The target, a pectinesterase inhibitor domain-containing protein, poses a problem of mixed chemistry. The site lies across helices on which aliphatic and aromatic side chains are interspersed with polar and charged ones. A binder has to cover the greasy surface closely without stranding polar groups away from water. Here an 85-residue minibinder is altered step by step, and each variant is compared with the template, the best design up to that point. All structures and binding effects, however plausible, are computed predictions rather than measurements.

Target sequence: MRGLKPRELQAAKDCSFNMNDCVYQLERSIPELVQSGKLASRRDEFTWHVSNAQTWISAALTDQNTCLDMINNPSMDRKIKDSIRVWVFVASQVTSNALALVYQFAEKHS

Starting binder: MKKIKLKAKTVEEIIEIAKEQVKEAFELFEFQIIDGASKEEVLKKIKENPDYALAFFVAVSYNIDEGTLEMEELSEEEIKKLLSQ

Modelled complex:
Amino acid sequence: MRGLKPRELQAAKDCSFNMNDCVYQLERSIPELVQSGKLASRRDEFTWHVSNAQTWISAALTDQNTCLDMINNPSMDRKIKDSIRVWVFVASQVTSNALALVYQFAEKHS
Amino acid sequence: MKKIKLKAKTVEEIIEIAKEQVKEAFELFEFQIIDGASKEEVLKKIKENPDYALAFFVAVSYNIDEGTLEMEELSEEEIKKLLSQ
């Protein structure tokens, strides 16, 4: 990939910043799932912690969509936009499937 | 299409795996898009670094009783399409 124009580089950096927050949201969901496992006999606390985890994993998907919005600019080269969309698509598939498995986990313990 | 099974005794381990996969995709995004690496350099980095081996695997099922996460690799054709856009 050759170097980006300044506007394209800034858009890619803004999108990258949202993807960094995406990783943070996934990271902060892990302690909630740990607590839910420790509190499985306390249904109200289990539900609270699993709900927090689901919320933050969903926020990670939102960050990915925000990244896509930031590069949706007609002045940006199409090949650059498509390459960024590839990486966001990979992250989206991984995150969506993980969220679905957390929902299955919650249902089995409800 | 390659399938693997990983040990994941708890649901939080599933999210830890997903987080690392997203982090790996994000690092490859930065390498290619921001740092300007060529497609060949990106593929070489993936092939030479086991930490990126899961970047293109998607979780398809989890057996909670066995603690087993089944994953499927995106095909080489799909990866090539993704990198050529």
């Amino acid at each position: 990939m050759r170097g980006l124009k300044p506007r394209e580089l800034q858009a890619a950096k803004d999108c990258s910043f949202n993807m960094n927050d995406c990783v943070y949201q996934l990271e902060r969901s892990i302690p909630e799932l740990v607590q839910s496992g420790k509190l499985a006999s306390r249904r109200d606390e289990f539900t609270w912690h699993v709900s927090n985890a689901q919320t933050w994993i969903s926020a990670a998907l939102t960050d990915q969509n925000t990244c896509l919005d930031m590069i949706n600019n007609p002045s940006m080269d199409r090949k650059i936009k498509d390459s960024i969309r590839v990486w966001v698509f990979v992250a989206s598939q991984v995150t969506s499937n993980a969220l679905a498995l957390v929902y299955q986990f919650a249902e089995k313990h409800s | 299409m390659k399938k693997i099974k990983l040990k994941a005794k708890t649901v939080e381990e599933i999210i830890e795996i997903a987080k690392e996969q997203v982090k790996e995709a994000f690092e490859l995004f930065e390498f290619q898009i921001i740092d300007g690496a060529s497609k060949e350099e990106v593929l070489k980095k993936i092939k030479e670094n086991p930490d990126y081996a899961l970047a293109f695997f998607v979780a398809v099922s989890y057996n909670i009783d066995e603690g087993t996460l089944e994953m499927e690799e995106l095909s080489e054709e799909e990866i090539k399409k993704l990198l050529s856009q």

## Variant 1: two rings and a loop

Tyrosine in place of Phe26, tyrosine in place of Phe29 and proline in place of Leu74 give a predicted improvement on the starting binder. Both rings, on the binder's first helix, keep their partners: position 26 lies against the target's Ser16, Met19 and Asn20, and position 29 against its Cys15, Ser16, Ile84 and Trp87. Tyr29 adds a hydrogen bond to the backbone of target Ala12, while loop position 74 has no lasting contact before or after. Adding a hydroxyl while preserving aromatic packing plausibly suits this partly polar patch, though no change is tested alone. All three enter the template.

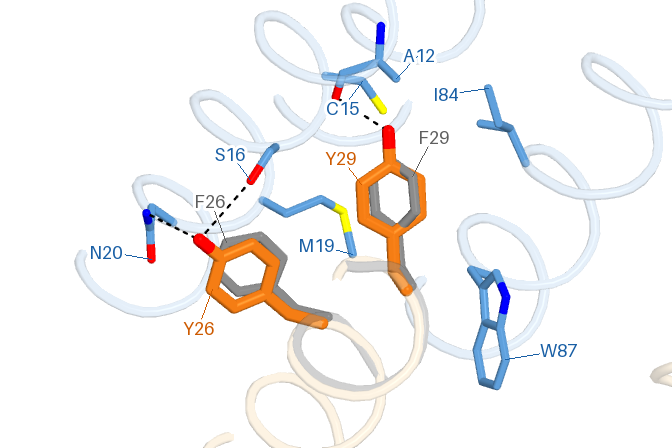
Tyrosines in place of Phe26 and Phe29 near the target's Ala12, Ser16, Met19 and Trp87, with old side chains gray, new ones orange and target residues blue. Dashes in these pictures mark polar contacts in a single prediction; the text counts only contacts that most of the models share.

## Variant 2: positions 25 and 32

Leucine in place of Ala25, with aspartate in place of Gln32, appears highly detrimental to predicted binding. Alanine only grazes the target's Trp87 and Val90, whereas leucine presses against both and against Ala91. The shorter aspartate still touches Trp87 but lacks glutamine's hydrogen bond to it. The binder shifts, losing the bond from its Glu30 to target Ser16 and the contacts of its Leu82 and Leu83. Extra bulk may be levering the surfaces apart. The template stays.

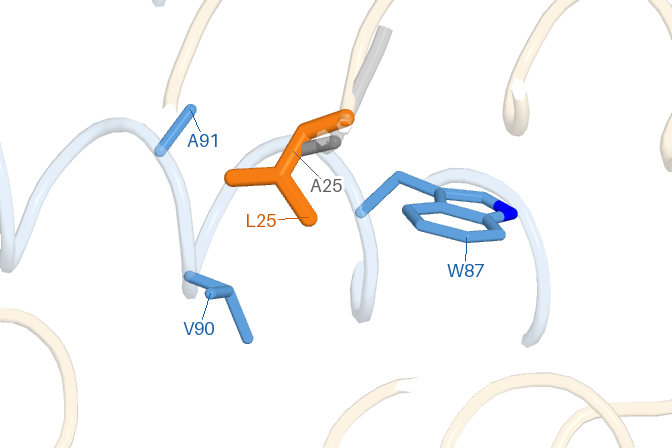
Leucine in place of Ala25, with the target's Trp87, Val90 and Ala91.

## Variant 3: positions 11 and 15

The computed outcome of leucine in place of Val11 and lysine in place of Ile15 is a large loss. In the template, Val11 meets the target's Leu33, Val102 and Phe105, and Ile15 nestles among its Ile30, Leu33, Ala98 and Val102. The variant cannot be placed reliably. Burying lysine's charge among hydrocarbons is a likely cost, although the larger leucine may contribute. Neither is kept.

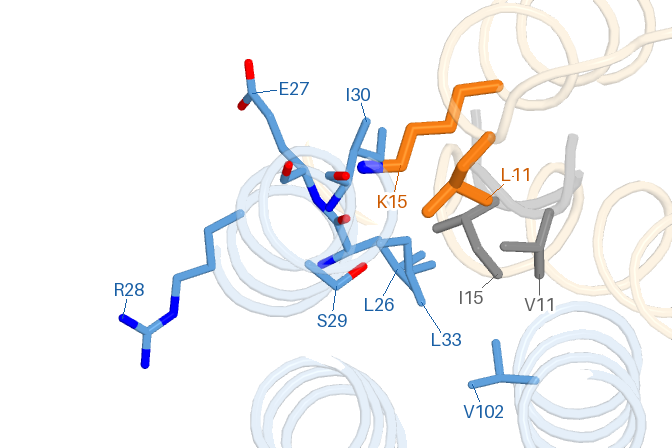
Leucine in place of Val11 and lysine in place of Ile15, laid onto the earlier pose beside the target's Ile30, Leu33 and Val102.

## Variant 4: positions 29 and 83

Applied to the template, glutamate in place of Tyr29 and aspartate in place of Leu83 strongly disfavor binding in the model. Both original residues rest on the target's Trp87, from the binder's first and fourth helices. No dependable pose emerges, probably because carboxylates are costly to strip of water and make poor covers for an indole ring. Both are discarded.

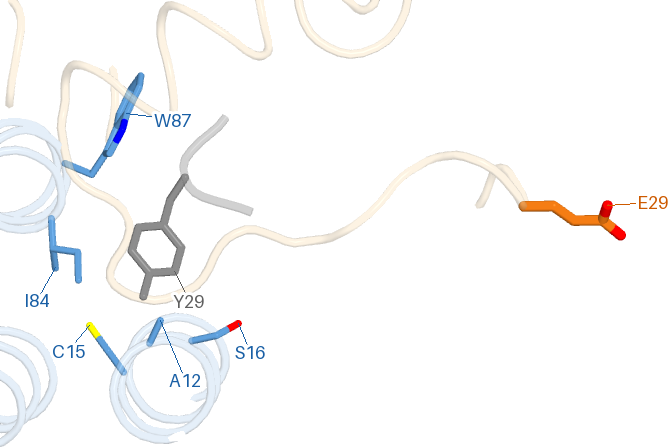
Glutamate in place of Tyr29, overlaid on the earlier pose with the target's Ala12, Cys15, Ser16, Ile84 and Trp87.

## Variant 5: positions 36 and 85

Glutamine in place of Gly36 and arginine in place of Gln85 make a much poorer predicted binder than the template. These loop positions, previously in faint contact, now lie against the target's Gly3 and Val86 respectively, and binder Ile14 gains target Leu101. However, the binder's Val11, Ile33 and Val42 lose the target's Val102, Ile84 and Trp87, in that order. Gains at the rim seem not to repay lost hydrophobic packing, so the template stands.

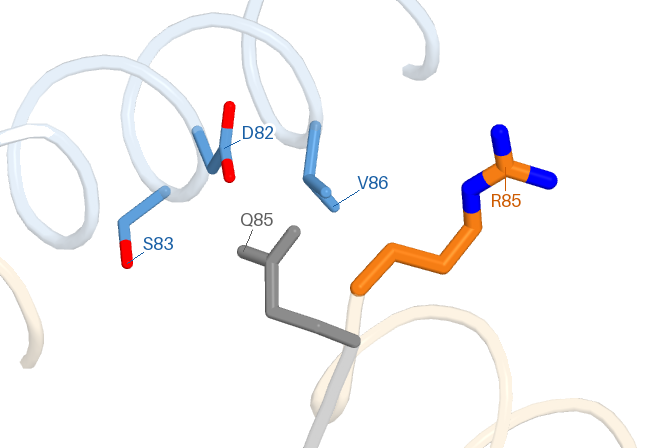
Arginine in place of Gln85, near the target's Asp82, Ser83 and Val86.

## Variant 6: position 15

With tyrosine in place of Ile15, the binder is predicted to bind far worse than the template. The fit against the target's Ile30, Leu33, Ala98 and Val102 gives way to an uncertain pose. This change comes alone, so the loss belongs to position 15, where a long, rigid ring presumably cannot fit the space that isoleucine fills. Ile15 stays.

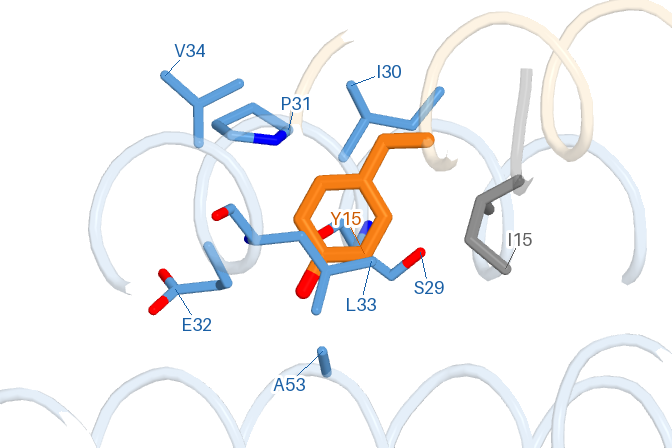
Tyrosine in place of Ile15, set on the earlier pose near the target's Ile30, Leu33 and Val34.

## Variant 7: positions 12, 30 and 64

Aspartate in place of Glu12, leucine in place of Glu30 and serine in place of Ile64 amount to a steep predicted regression. In the template, Glu12 lies along the target's Leu33 and Val34, Glu30 hydrogen-bonds to its Ser16, and Ile64 touches its Phe105 and Lys108. The variant finds no convincing position. Aspartate has less reach, leucine's side chain cannot hydrogen-bond and serine offers little nonpolar surface, so any could be responsible. None is retained.

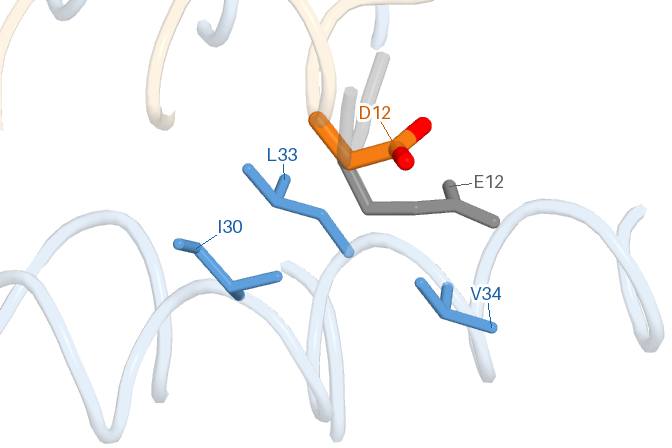
Aspartate in place of Glu12, with the target's Ile30, Leu33 and Val34.

## Variant 8: positions 15 and 64

Threonine in place of Ile15, with methionine in place of Ile64, appears very damaging to modelled binding. The pose is again unresolved. Threonine keeps isoleucine's branching but is smaller and polar, so it may underfill the cluster around the target's Ile30 and Val102. The effect of a flexible methionine near target Phe105 cannot be separated from this. The template is unchanged.

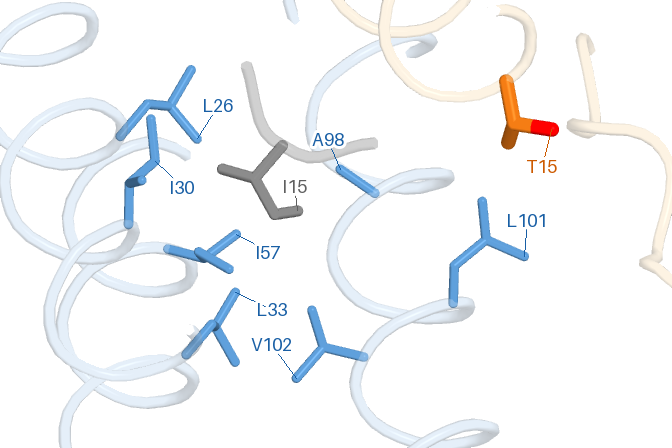
Threonine in place of Ile15, superposed on the earlier pose among the target's Ile30, Leu33, Ala98 and Val102.

## Variant 9: positions 28, 56 and 82

The predicted result of tyrosine in place of Leu28, glutamine in place of Phe56 and serine in place of Leu82 is a heavy loss. The originals, from three binder helices, together cover the target's Val86, Trp87 and Val90. No trustworthy complex forms in the model. Two polar replacements and a bulkier ring probably spoil this nonpolar covering, and perhaps the binder's own core. All are dropped.

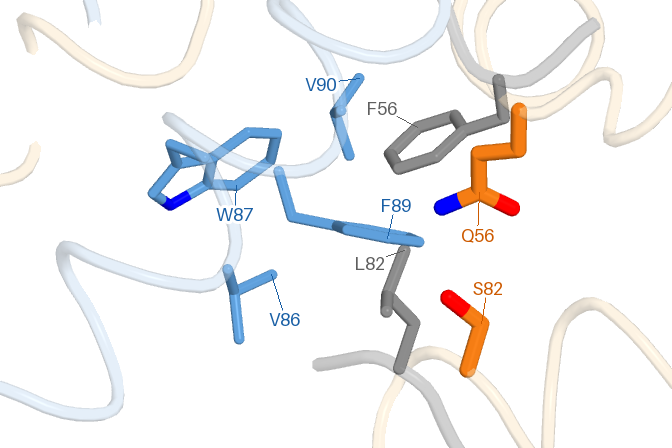
Glutamine in place of Phe56 and serine in place of Leu82, laid onto the earlier pose by the target's Val86, Trp87 and Val90.

## Variant 10: positions 18 and 26

Introduced into the template, valine in place of Ala18 and proline in place of Tyr26 are predicted to disfavor binding sharply. Ala18 just brushes the target's Leu26, Val94 and Ala98, while Tyr26 covers its Ser16, Met19 and Asn20. The variant's placement is unreliable. Proline removes the ring and a backbone hydrogen-bond donor in mid-helix, and valine may crowd its neighbors. Neither carries forward.

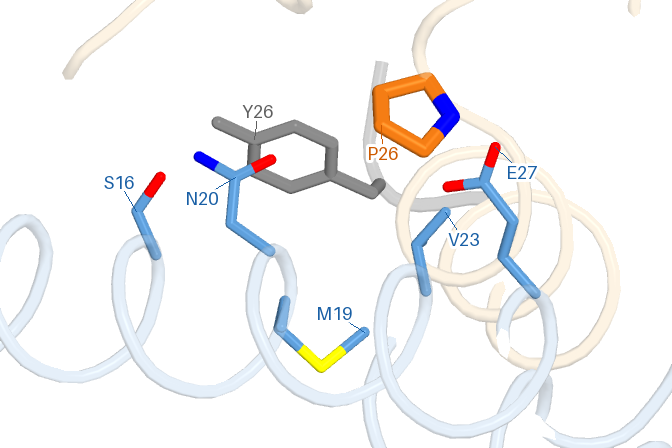
Proline in place of Tyr26, overlaid on the earlier pose with the target's Ser16, Met19 and Asn20.

## Variant 11: positions 25 and 55

Serine in place of Ala25 and proline in place of Ala55 make a better predicted binder than the template. Ser25 stays in light contact with the target's Trp87 and Val90 and now also skims Met19 and Ala91. Pro55, in the third helix, grazes target Val90 and Val94 as alanine did, and binder Ile14 settles against target Leu101. Serine may fit where the larger leucine seemed to crowd, but these modest differences do not clearly explain the gain. Both changes join the template.

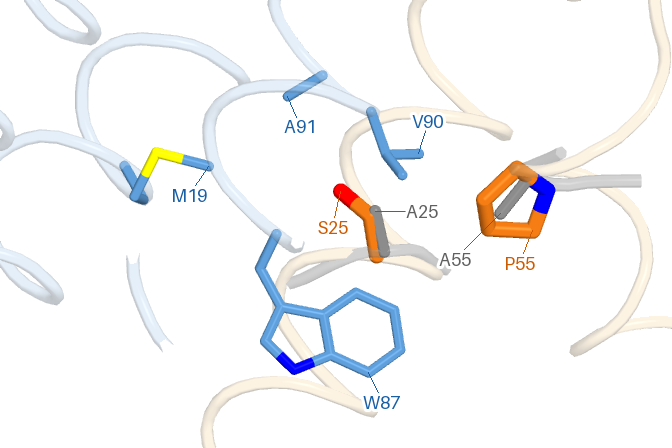
Serine in place of Ala25 and proline in place of Ala55, with the target's Met19, Trp87, Val90 and Ala91.

## Variant 12: position 62

With isoleucine in place of Tyr62, the binder is expected to bind worse than the template. Either residue at this strand position rests on the target's Leu101, so the contact partner does not explain the decline. A broad ring may simply cover the leucine better. Tyr62 remains.

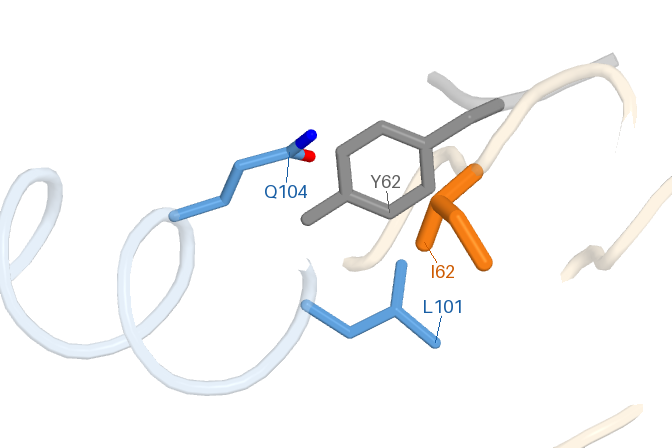
Isoleucine in place of Tyr62, beside the target's Leu101 and Gln104.

## Variant 13: positions 26, 34 and 55

Leucine in place of Tyr26, proline in place of Ile34 and alanine in place of Pro55 mark a major computed regression. In the current template, Tyr26 hydrogen-bonds to the target's Ser16 as well as packing there, and Ile34 lies on its Ala12 and Lys13. The variant has no well-defined pose. Leucine cannot supply that bond, and proline may distort the end of the first helix. Position 55 merely reverts to a residue present in earlier templates. None is adopted.

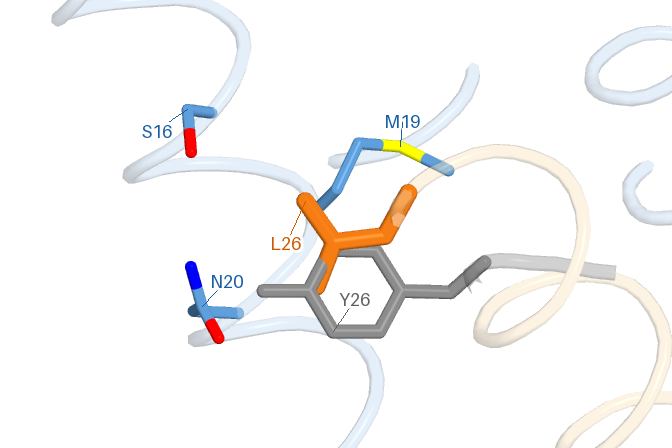
Leucine in place of Tyr26, with the target's Ser16, Met19 and Asn20.

## Variant 14: positions 22 and 64

Isoleucine in place of Val22, with glycine in place of Ile64, appears severely detrimental to predicted binding. Ile22 adds the target's Cys22 and Val94 to valine's partners, Leu26 and Ala91. Position 64 trades packing, now on target Gln104, for a backbone hydrogen bond to target Lys108, and binder Val60 reaches target Leu101. These richer contacts do not account for the loss, though crowding at 22 or a loop loosened by glycine might. The template holds.

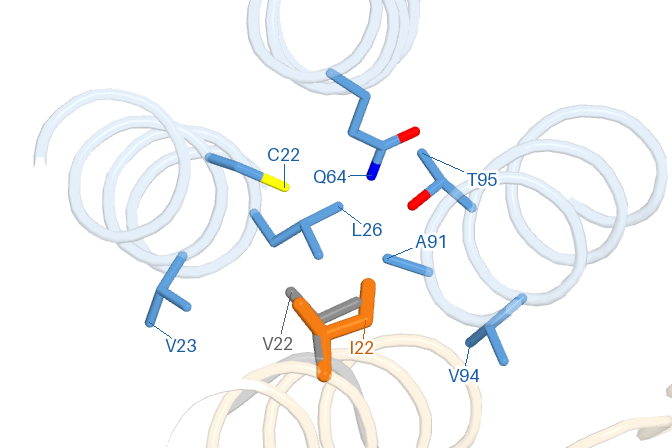
Isoleucine in place of Val22, among the target's Cys22, Leu26, Ala91 and Val94.

## Variant 15: positions 16 and 55

The modelled outcome of serine in place of Glu16 and arginine in place of Pro55 is a large loss. Glutamate lies against the target's Ile30, which serine hardly reaches. Arg55 gives up proline's light touch on target Val90 and Val94, although binder Phe57 gains Val90. The shortened side chain may leave Ile30 exposed, and arginine seems ill matched to the valines. Both are rejected.

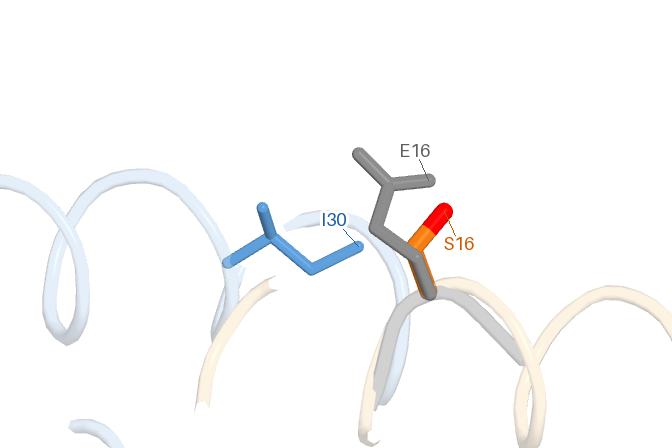
Serine in place of Glu16, next to the target's Ile30.

## Variant 16: positions 29, 30 and 37

Applied together, methionine in place of Tyr29, threonine in place of Glu30 and tyrosine in place of Ala37 strongly disfavor predicted binding. Met29 still meets the target's Ser16 and Trp87, but loses Cys15, Ile84 and the hydrogen bond to Ala12. Thr30 no longer bonds to target Ser16, and Tyr37 lacks alanine's backbone bond to target Met1. Losing both packing and polar anchors at this end is the likely cause. The template is kept.

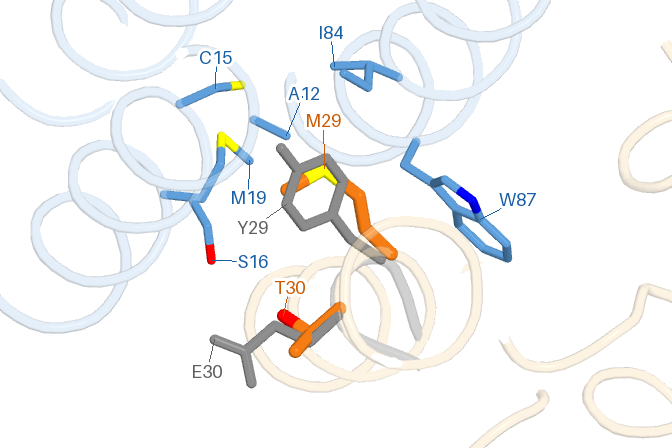
Methionine in place of Tyr29 and threonine in place of Glu30, near the target's Ala12, Ser16, Ile84 and Trp87.

## Variant 17: positions 28 and 32

Tryptophan in place of Leu28 and methionine in place of Gln32 yield a far poorer binder than the template in the prediction. Trp28 keeps contact with the target's Trp87, but Met32 forfeits the hydrogen bond to it and only brushes target Met1. The binder's Ile34 and Ala37 also lose their contacts, despite a new bond from its Ala59 backbone to target Asn97. As in variant 2, losing glutamine may matter, though added bulk again clouds the reading. Neither change stays.

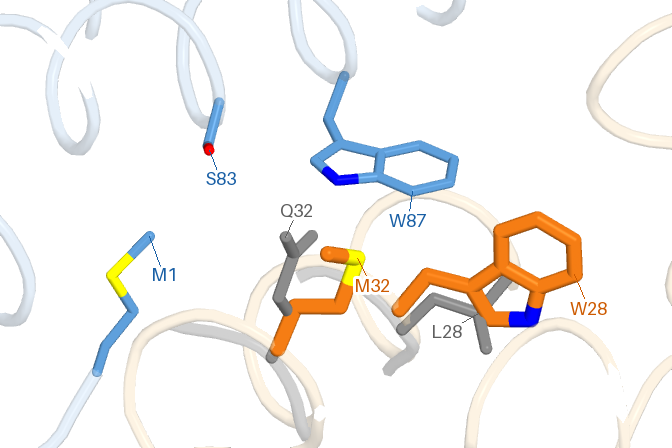
Tryptophan in place of Leu28 and methionine in place of Gln32, with the target's Met1, Ser83 and Trp87.

## Variant 18: position 58

With threonine in place of Val58, the binder is predicted to bind better than the template. Valine at this strand position has no persistent target contact, whereas the similarly shaped threonine lightly touches the target's Asn97. A hydroxyl may suit that amide better than a methyl does, though no hydrogen bond is seen and the explanation is tentative. The gain comes even as binder Ile15 loses target Ala98 and binder Ala37 loses target Met1, suggesting that those contacts are dispensable. Thr58 enters the template.

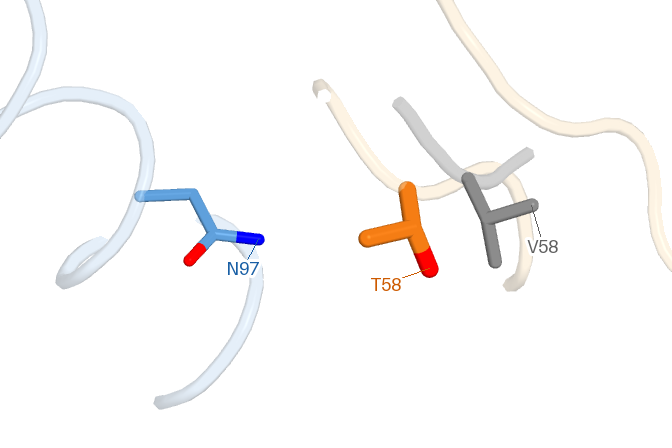
Threonine in place of Val58, beside the target's Asn97.

## Variant 19: positions 38, 62 and 65

Tryptophan in place of Ser38, phenylalanine in place of Tyr62 and tryptophan in place of Asp65 bring a steep predicted regression. Of the originals, only Tyr62 holds a steady contact, with the target's Leu101, and the variant cannot be positioned with confidence. The contacts offer little explanation, although two large rings could disturb the binder's loops. The changes are left out.

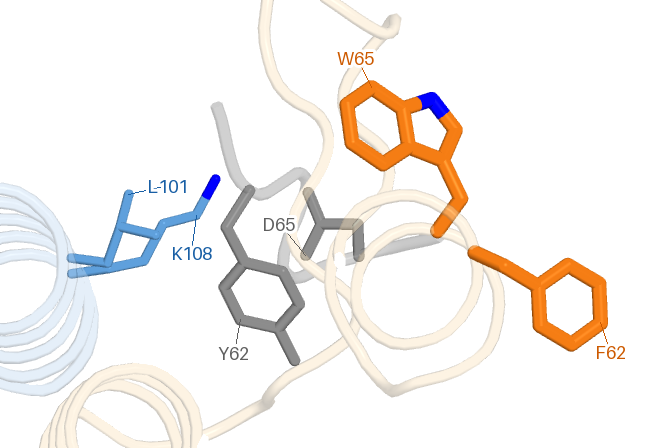
Phenylalanine in place of Tyr62 and tryptophan in place of Asp65, laid onto the earlier pose near the target's Leu101 and Lys108.

## What the predictions favor

The best design is variant 18, which carries Ser25, Tyr26, Tyr29, Pro55, Thr58 and Pro74. It is predicted to bind far better than the starting binder, with a confidently modelled interface.

Final binder: MKKIKLKAKTVEEIIEIAKEQVKESYELYEFQIIDGASKEEVLKKIKENPDYALPFFTAVSYNIDEGTLEMEEPSEEEIKKLLSQ

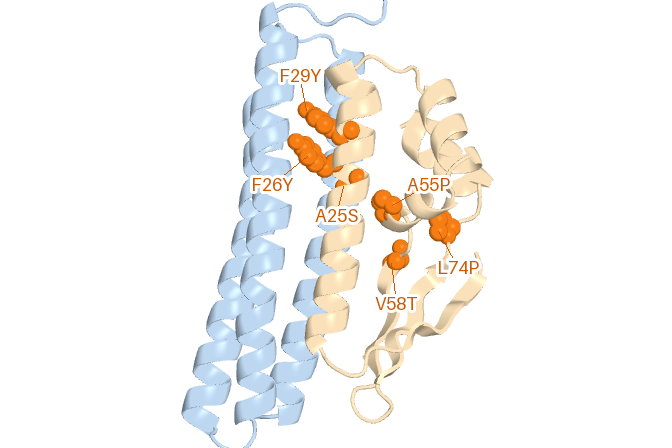
The final complex, with the target pale blue, the binder pale orange and side chains that differ from the start as orange spheres.

The predictions favor a binder whose first helix spans two hydrophobic patches. At the patch formed by the target's Leu26, Ile30, Leu33, Leu101, Val102 and Phe105, they favor compact aliphatic residues at binder positions 11, 14, 15, 22 and 64, with Ile15 central, Tyr62 alongside and long glutamates at 12 and 16. Around the target's Trp87, they favor nonpolar cover from the binder's Leu28, Val42, Phe56 and Leu83, with Leu82 nearby and a small residue at 25.

Polar groups are favored where they have partners: the binder's Tyr26 and Glu30 with target Ser16, Tyr29 with the backbone of target Ala12, Gln32 with target Trp87, and more loosely Thr58 near target Asn97. The variants that fare badly suggest avoiding charges in either patch, extra bulk at 15 or 25, prolines in the first helix and changes that remove those side-chain hydrogen bonds. Most of these lessons come from combined changes, and only the preferences for isoleucine over tyrosine at 15, tyrosine over isoleucine at 62 and threonine over valine at 58 are isolated.